# Mutations in a nanobody modelled against SdpR

A leucine on a helix of SdpR, a bacterial transcriptional repressor, offered a binder both a nonpolar side chain to lean against and a backbone available for hydrogen bonding. Around it lay a mostly helical site with a short loop. All structures here were computed, and every verdict on binding came from a prediction about the interface, with nothing measured.

Target sequence: MPDLLSQKFSALADPTRRAMLARLAEGEACVSDLAAPFLTEMSLPAVTKHVKVLEKAGLVEKSRDGQRRPCSLKPEALQDVNQWLEQYRQLWEESLDRLDEYLKSVTAAQAEQEKSNKNAPRTKSDGRKSK

Starting nanobody: QVQLVESGGALVQPGGSLRLSCAASGFTVSDNEMRWYRQAPGKEREWVATISGGEGITAYEDSVKGRFTISRDDARNTVYLQMNSLKPEDTAVYYCAKVLNSDEYGPLRLSWGQGTQVTVSS

Backbone model:
Amino acid sequence: MPDLLSQKFSALADPTRRAMLARLAEGEACVSDLAAPFLTEMSLPAVTKHVKVLEKAGLVEKSRDGQRRPCSLKPEALQDVNQWLEQYRQLWEESLDRLDEYLKSVTAAQAEQEKSNKNAPRTKSDGRKSK
Amino acid sequence: QVQLVESGGALVQPGGSLRLSCAASGFTVSDNEMRWYRQAPGKEREWVATISGGEGITAYEDSVKGRFTISRDDARNTVYLQMNSLKPEDTAVYYCAKVLNSDEYGPLRLSWGQGTQVTVSS
Repeated sequence: MPDLLSQKFSALADPTRRAMLARLAEGEACVSDLAAPFLTEMSLPAVTKHVKVLEKAGLVEKSRDGQRRPCSLKPEALQDVNQWLEQYRQLWEESLDRLDEYLKSVTAAQAEQEKSNKNAPRTKSDGRKSK
Repeated sequence: QVQLVESGGALVQPGGSLRLSCAASGFTVSDNEMRWYRQAPGKEREWVATISGGEGITAYEDSVKGRFTISRDDARNTVYLQMNSLKPEDTAVYYCAKVLNSDEYGPLRLSWGQGTQVTVSS
């Protein structure tokens, strides 16, 4: 049995299903309303198969509302997907922070080196010719 | 052989009502997804309404929702489109269609009727 997180990523790997979730983020919809934008390209049973994949992955639930049984997004259902992604956001932030610190240290070191070169006396290495 | 014969198209005034019929032969309407499409001059054919096989779940394009109703009469093997509150932009040839590839993810395939003209004009 695939774990729930894998089912969620599998369900999200389809642009039709992502569009359905985007619509449900605006509010609940019965299956017929959810299906309407997609019927130019696919049959109604094909749309209901997509909804079943979302339901099985725990991303969508159906109401016990009589005749229509509207679908709604389960907002907490994406929490584990977000938590998985969050570890990589922190990695990216740490990498960018390290790059920023490196760039600051390089530009500061260059500024200090330029000050040292301008302030350095010109006396020394030339003095050896007297030897 | 699958055949779809639309009828009922007419000239009507804005705000009027009209019922289109689609008589089917060669297959059982209640076992199949059936649809209405329309095509205005110079435009692509567009989906209007659908009714599923079996349970008869219906869906509508946004501009007709609340005004149009798709239904069927299983005993007469006929699909209907009840059109209320008609507007000039509803003027088009209306086509009945049978979905050929139910339950598949592949491209939508349809069998078409000949069409019936609906004109909404004052």

Residues are numbered sequentially along each chain, without an antibody scheme. In the starting model, nanobody Glu33 in CDR1 hydrogen-bonded to the backbone of that leucine, target Leu44. The nanobody's CDR2 lay against target Ser32 and Leu44, while CDR3 reached target Glu41, Met42 and His50. From the framework, Trp47 covered target Ala36 and Leu39, and Lys65 formed a salt bridge with target Asp33.

This nanobody was the first working design. Each trial mutated the working design and was compared with it.

## Trial 1: Thr50Tyr

Thr50 in CDR2 only grazed target Leu39 and Leu44. Changing it to tyrosine reduced predicted binding, so threonine stayed. The variant could not be placed on the target with confidence, perhaps because the space beside the leucines was too small for an aromatic ring.

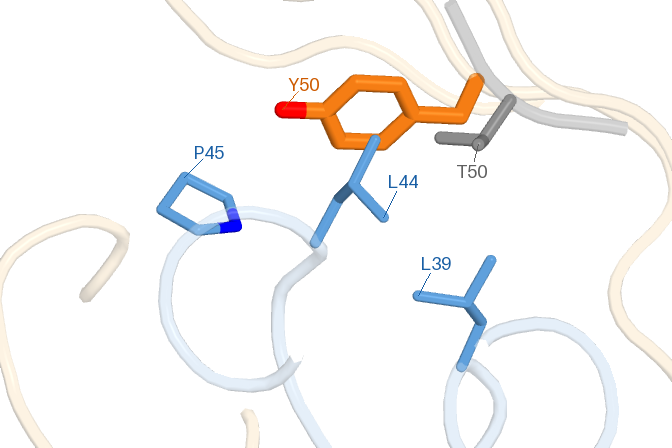
Thr50Tyr is shown with the old side chain in gray, the new one in orange, and target Leu39, Leu44 and Pro45 in blue. Dashes in these pictures mark polar contacts in a single prediction; the text counts only contacts that most of the models share.

## Trial 2: Leu108Phe

Phenylalanine replaced Leu108, a CDR3 residue resting against Glu41 and Met42 in the target's loop. The predicted effect was negative, and leucine was retained. No reliable binding pose emerged. Both side chains are hydrophobic, so the rigid, flat ring may have been a poorer match in shape.

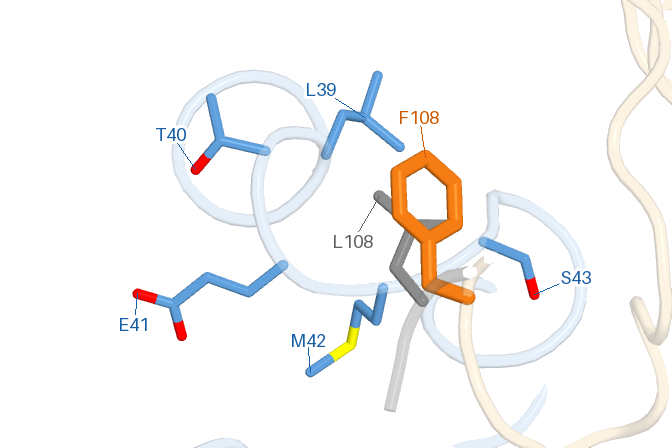
Leu108Phe appears beside target residues Leu39 through Ser43.

## Trial 3: Ile57Leu and Ser102Gln

Ile57 in CDR2, which contacted target Leu44, became leucine, while Ser102 in CDR3, which brushed target Pro45, became glutamine. The modelled interaction got stronger, and this variant became the working design.

Leu57 reached target Val31 and Ser32 as well as Leu44, and nanobody Tyr105 gained contact with target Lys49. Gln102 had no consistent partner. Moving the branch point farther from the backbone may have helped residue 57 cover this largely nonpolar patch, but neither mutation was tested alone, so the gain belonged to the pair.

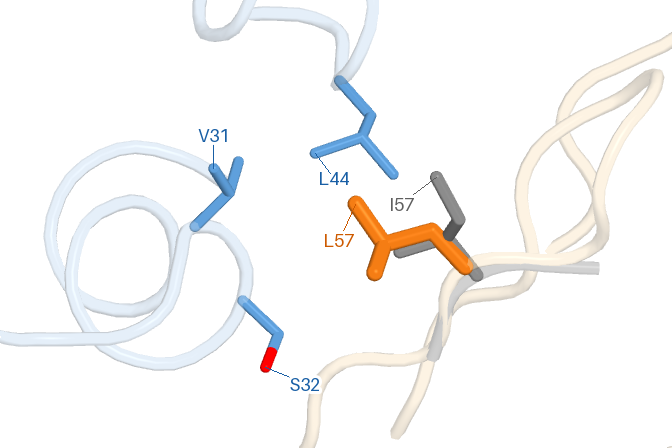
Ile57Leu is drawn with target Val31, Ser32 and Leu44.

## Trial 4: Arg35Leu

Arg35 in CDR1 lay against target Leu39 and hydrogen-bonded to the backbone of target Leu39 and Met42. Its mutation to leucine was predicted to be strongly deleterious and was discarded. The model gave no dependable arrangement of the complex. Arginine's long side chain can donate hydrogen bonds to backbone carbonyls, and leucine's inability to do so probably contributed to the loss.

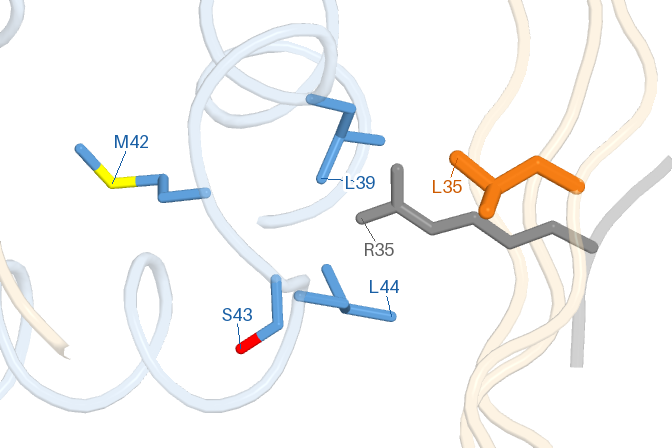
Arg35Leu is seen alongside target Leu39, Met42, Ser43 and Leu44.

## Trial 5: Tyr105Asp

Tyr105 in CDR3, whose side chain leaned on target Lys49 and His50, was changed to aspartate. Predicted binding was essentially unchanged, and the working design kept tyrosine. Asp105 made no lasting contact with the target, suggesting that the ring's packing added little in this background.

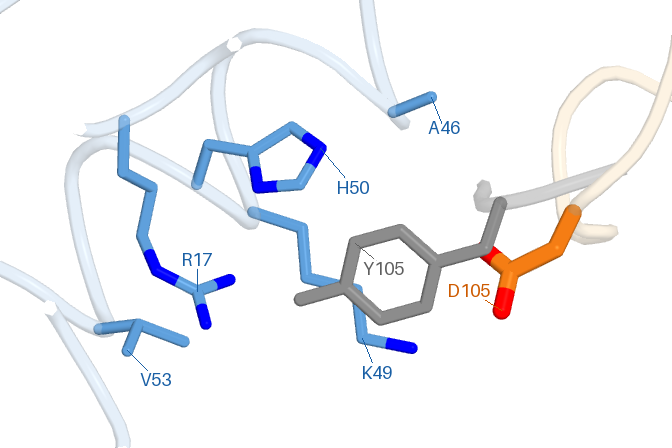
Tyr105Asp is shown with target Arg17, Ala46, Lys49, His50 and Val53.

## Trial 6: Ala59His

Ala59 in CDR2 sat against target Ser32. With histidine in its place, the nanobody was expected to be a much weaker binder, so alanine remained. The variant's position on the target was uncertain. Where a methyl group already reached the other protein, there was probably little room for an imidazole ring.

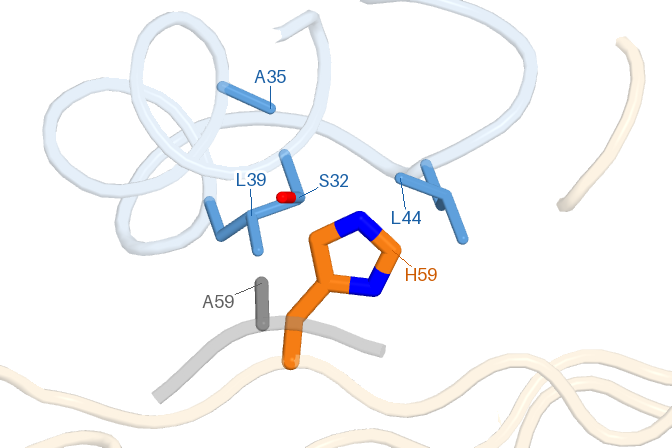
Ala59His appears with target Ser32, Ala35, Leu39 and Leu44.

## Trial 7: Glu104Met

Methionine replaced Glu104 in CDR3, which made only glancing contact with target Ser43, Ala46 and Lys49. Predicted binding improved, and the mutation joined the working design.

Met104 settled against target Lys49 and His50. Nearby, nanobody Gln102 gained a backbone hydrogen bond to Lys49, while nanobody Tyr105 left that lysine and formed a hydrogen bond to target Arg17. A lysine offers a hydrocarbon stem as well as a charge, and flexible methionine may have suited that stem and the adjacent histidine ring better than glutamate did.

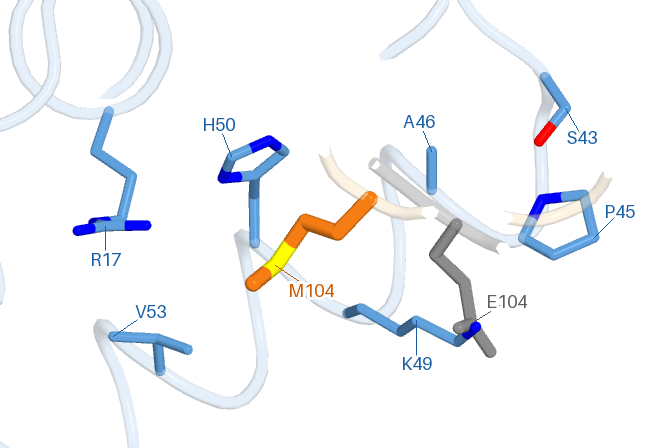
Glu104Met is drawn among target residues including Arg17, Ala46, Lys49 and His50.

## Trial 8: Asn101His

Asn101 in CDR3, only just within reach of target Ser43, was mutated to histidine. This had a negative predicted effect and was not kept. His101 found no steady partner on the target, and nanobody Leu57 lost its contact with target Leu44. The contacts did not explain how a change in CDR3 reached CDR2.

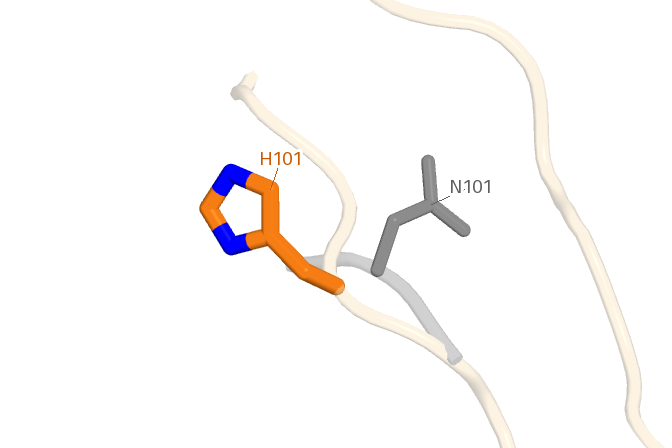
Asn101His is shown with no target residue near enough to be drawn.

## Trial 9: Arg35Glu and Met104Ala

Glutamate replaced Arg35, which bonded to the backbone of target Leu39 and Met42, and alanine replaced Met104, which lay against target Lys49 and His50. The modelled interaction got much weaker, and neither mutation was carried forward.

No trustworthy pose was obtained. A charged glutamate cannot donate hydrogen bonds to carbonyls, and alanine lacks methionine's reach. The result with Arg35Leu made the loss of arginine a plausible cause, although the share of each mutation could not be separated.

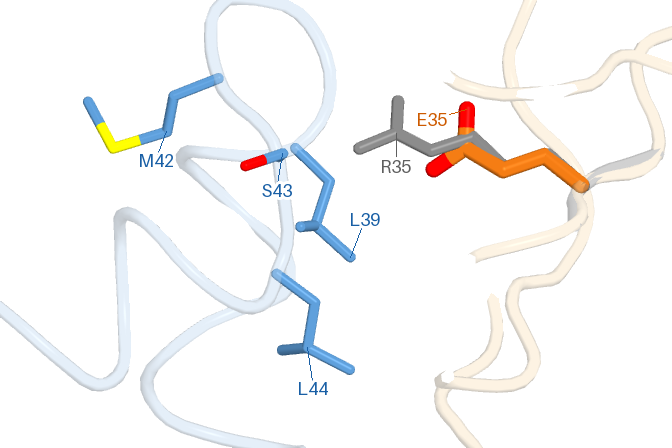
Arg35Glu, with the variant laid onto the earlier design's pose, appears beside target Leu39, Met42, Ser43 and Leu44.

## Trial 10: Met104Trp

Met104, in contact with target Lys49 and His50, was next changed to tryptophan. Predicted binding was sharply reduced, so methionine stayed. The complex could no longer be modelled with confidence. This surface apparently accommodated a slender, flexible chain more readily than a broad, rigid indole.

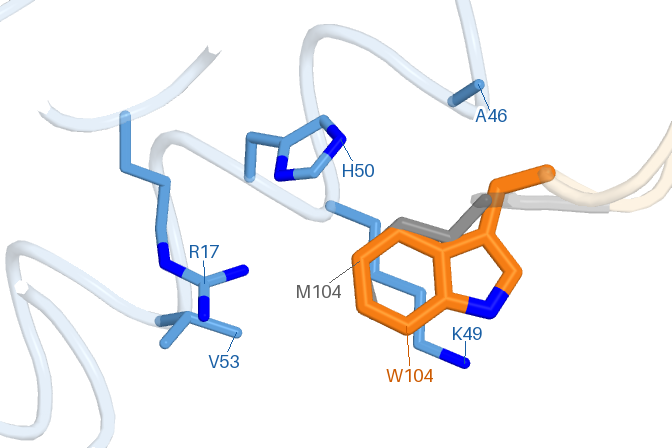
Met104Trp is seen with target Arg17, Ala46, Lys49, His50 and Val53.

## Trial 11: Gln102Met and Leu108Val

Gln102, which by now touched target Pro45 besides making its backbone hydrogen bond to target Lys49, became methionine. Leu108, lying along target Glu41, Met42 and Ser43, became valine. Together the mutations were predicted to be highly deleterious, and both were dropped.

The variant had no well-defined pose. Valine may have been too short to reach the target's loop, or position 102 may have preferred a polar residue; the trial could not distinguish these explanations.

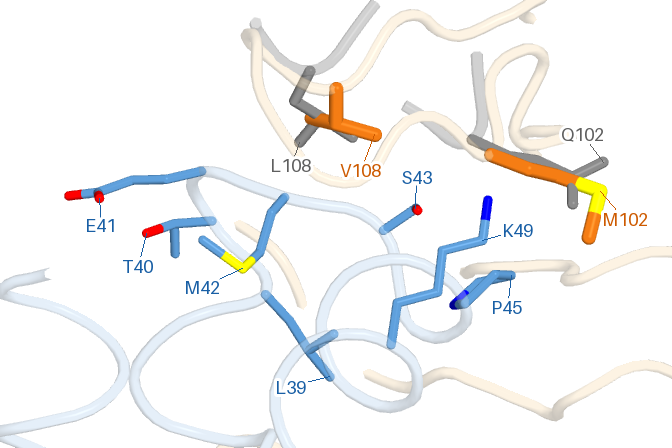
Leu108Val and Gln102Met are shown with target residues including Glu41, Met42, Ser43, Pro45 and Lys49.

## Trial 12: Gln102Asp

Aspartate was substituted for Gln102, the neighbor of target Pro45 and Lys49. The mutation was predicted to be roughly neutral, and glutamine was retained.

Asp102 preserved the proline contact and the backbone hydrogen bond and added a salt bridge with Lys49, while nanobody Leu57 lost touch with target Leu44. That loss, or the cost of stripping water from the charged groups, may have offset the new ion pair.

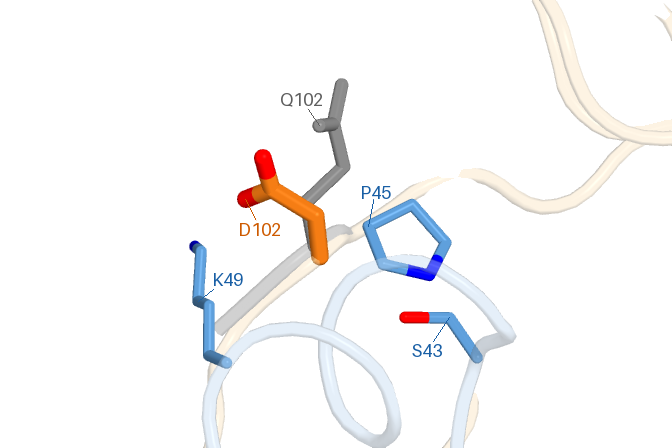
Gln102Asp appears next to target Ser43, Pro45 and Lys49.

## Trial 13: Gln102Thr

The same Gln102, with its contacts to target Pro45 and Lys49, was changed to threonine. The modelled interaction stayed about as strong, leaving the working design as it was. Thr102 also met the proline and kept the backbone hydrogen bond. These contacts seemed to depend little on which polar side chain was present.

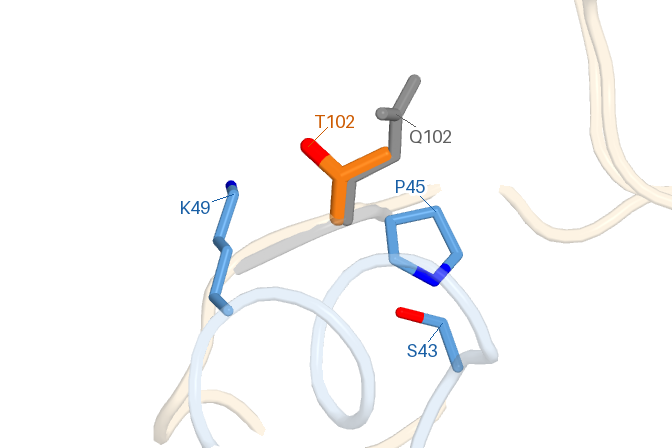
Gln102Thr is drawn with target Ser43, Pro45 and Lys49.

## Trial 14: Tyr105Trp

Tryptophan replaced Tyr105, which hydrogen-bonded to target Arg17 and rested on target His50. The predicted effect was strongly negative, so tyrosine remained.

Trp105 lay against target Lys49 and His50 without the bond to Arg17. Nanobody Gln102 lost its hold on target Pro45 and Lys49, and nanobody Met104 lost contact with His50. Since aspartate had been tolerated here, albeit before Met104 was introduced, displacement of neighbors by the larger ring was a likelier cause than the absence of tyrosine itself.

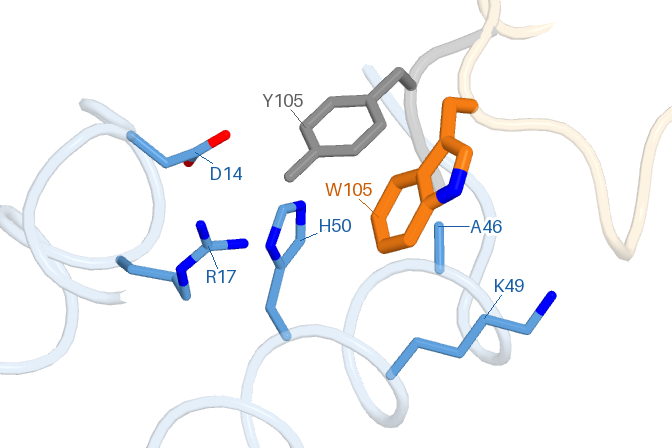
Tyr105Trp is shown among target Asp14, Arg17, Ala46, Lys49 and His50.

## Trial 15: Ser52Asp

Ser52 in CDR2 only skimmed target Leu44. The variant carrying aspartate was expected to be a stronger binder and became the working design.

Asp52 fitted against target Leu44 and Pro45. Nanobody Glu33 also reached Pro45, and nanobody Thr58 regained a backbone hydrogen bond to target Ser32 that had been present at the start. The aspartate formed no salt bridge with the target, so the benefit probably came from a closer fit.

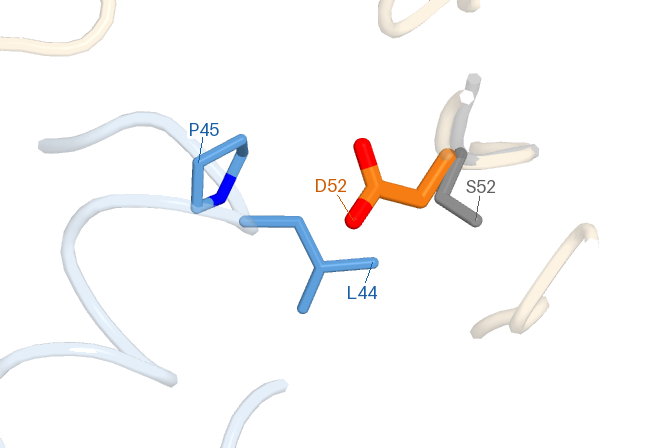
Ser52Asp is seen beside target Leu44 and Pro45.

## The design with Ser52Asp, Ile57Leu, Ser102Gln and Glu104Met

The best design in the series carried these four mutations. Its predicted binding was greatly improved over the start, although the interface was modelled with only moderate confidence.

Final sequence: QVQLVESGGALVQPGGSLRLSCAASGFTVSDNEMRWYRQAPGKEREWVATIDGGEGLTAYEDSVKGRFTISRDDARNTVYLQMNSLKPEDTAVYYCAKVLNQDMYGPLRLSWGQGTQVTVSS

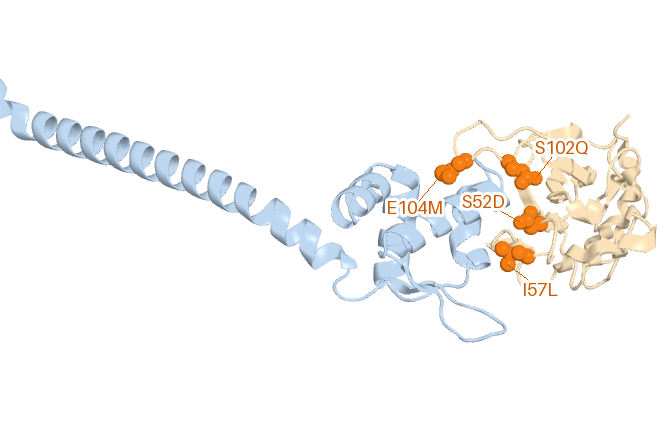
The whole final complex is shown with the target in pale blue, the nanobody in pale orange, and the side chains that differ from the start as orange spheres.

## What SdpR wanted from a binder

Along target Leu39 to Ser43, the predictions favored a long hydrogen-bond donor, arginine, at nanobody position 35 and an aliphatic leucine at 108. Around target Val31, Leu44 and Pro45, they favored the close fit of nanobody Asp52 and Leu57, though the latter was tested only together with Gln102. Nanobody Glu33, Trp47, Thr58 and Lys65 also carried the modelled interface but were never varied.

At target Lys49 and His50, the preferred partner was a flexible, nonpolar methionine at nanobody position 104. Position 102 accepted glutamine, aspartate or threonine, each keeping the backbone hydrogen bond to Lys49, and an added salt bridge brought no predicted gain.

The predictions argued against removing nanobody Arg35, introducing rings at positions 50, 59, 101, 104 or 108, and enlarging the ring at 105. They favored small residues at 50 and 59 and, elsewhere, side chains that reached the target without disturbing their neighbors.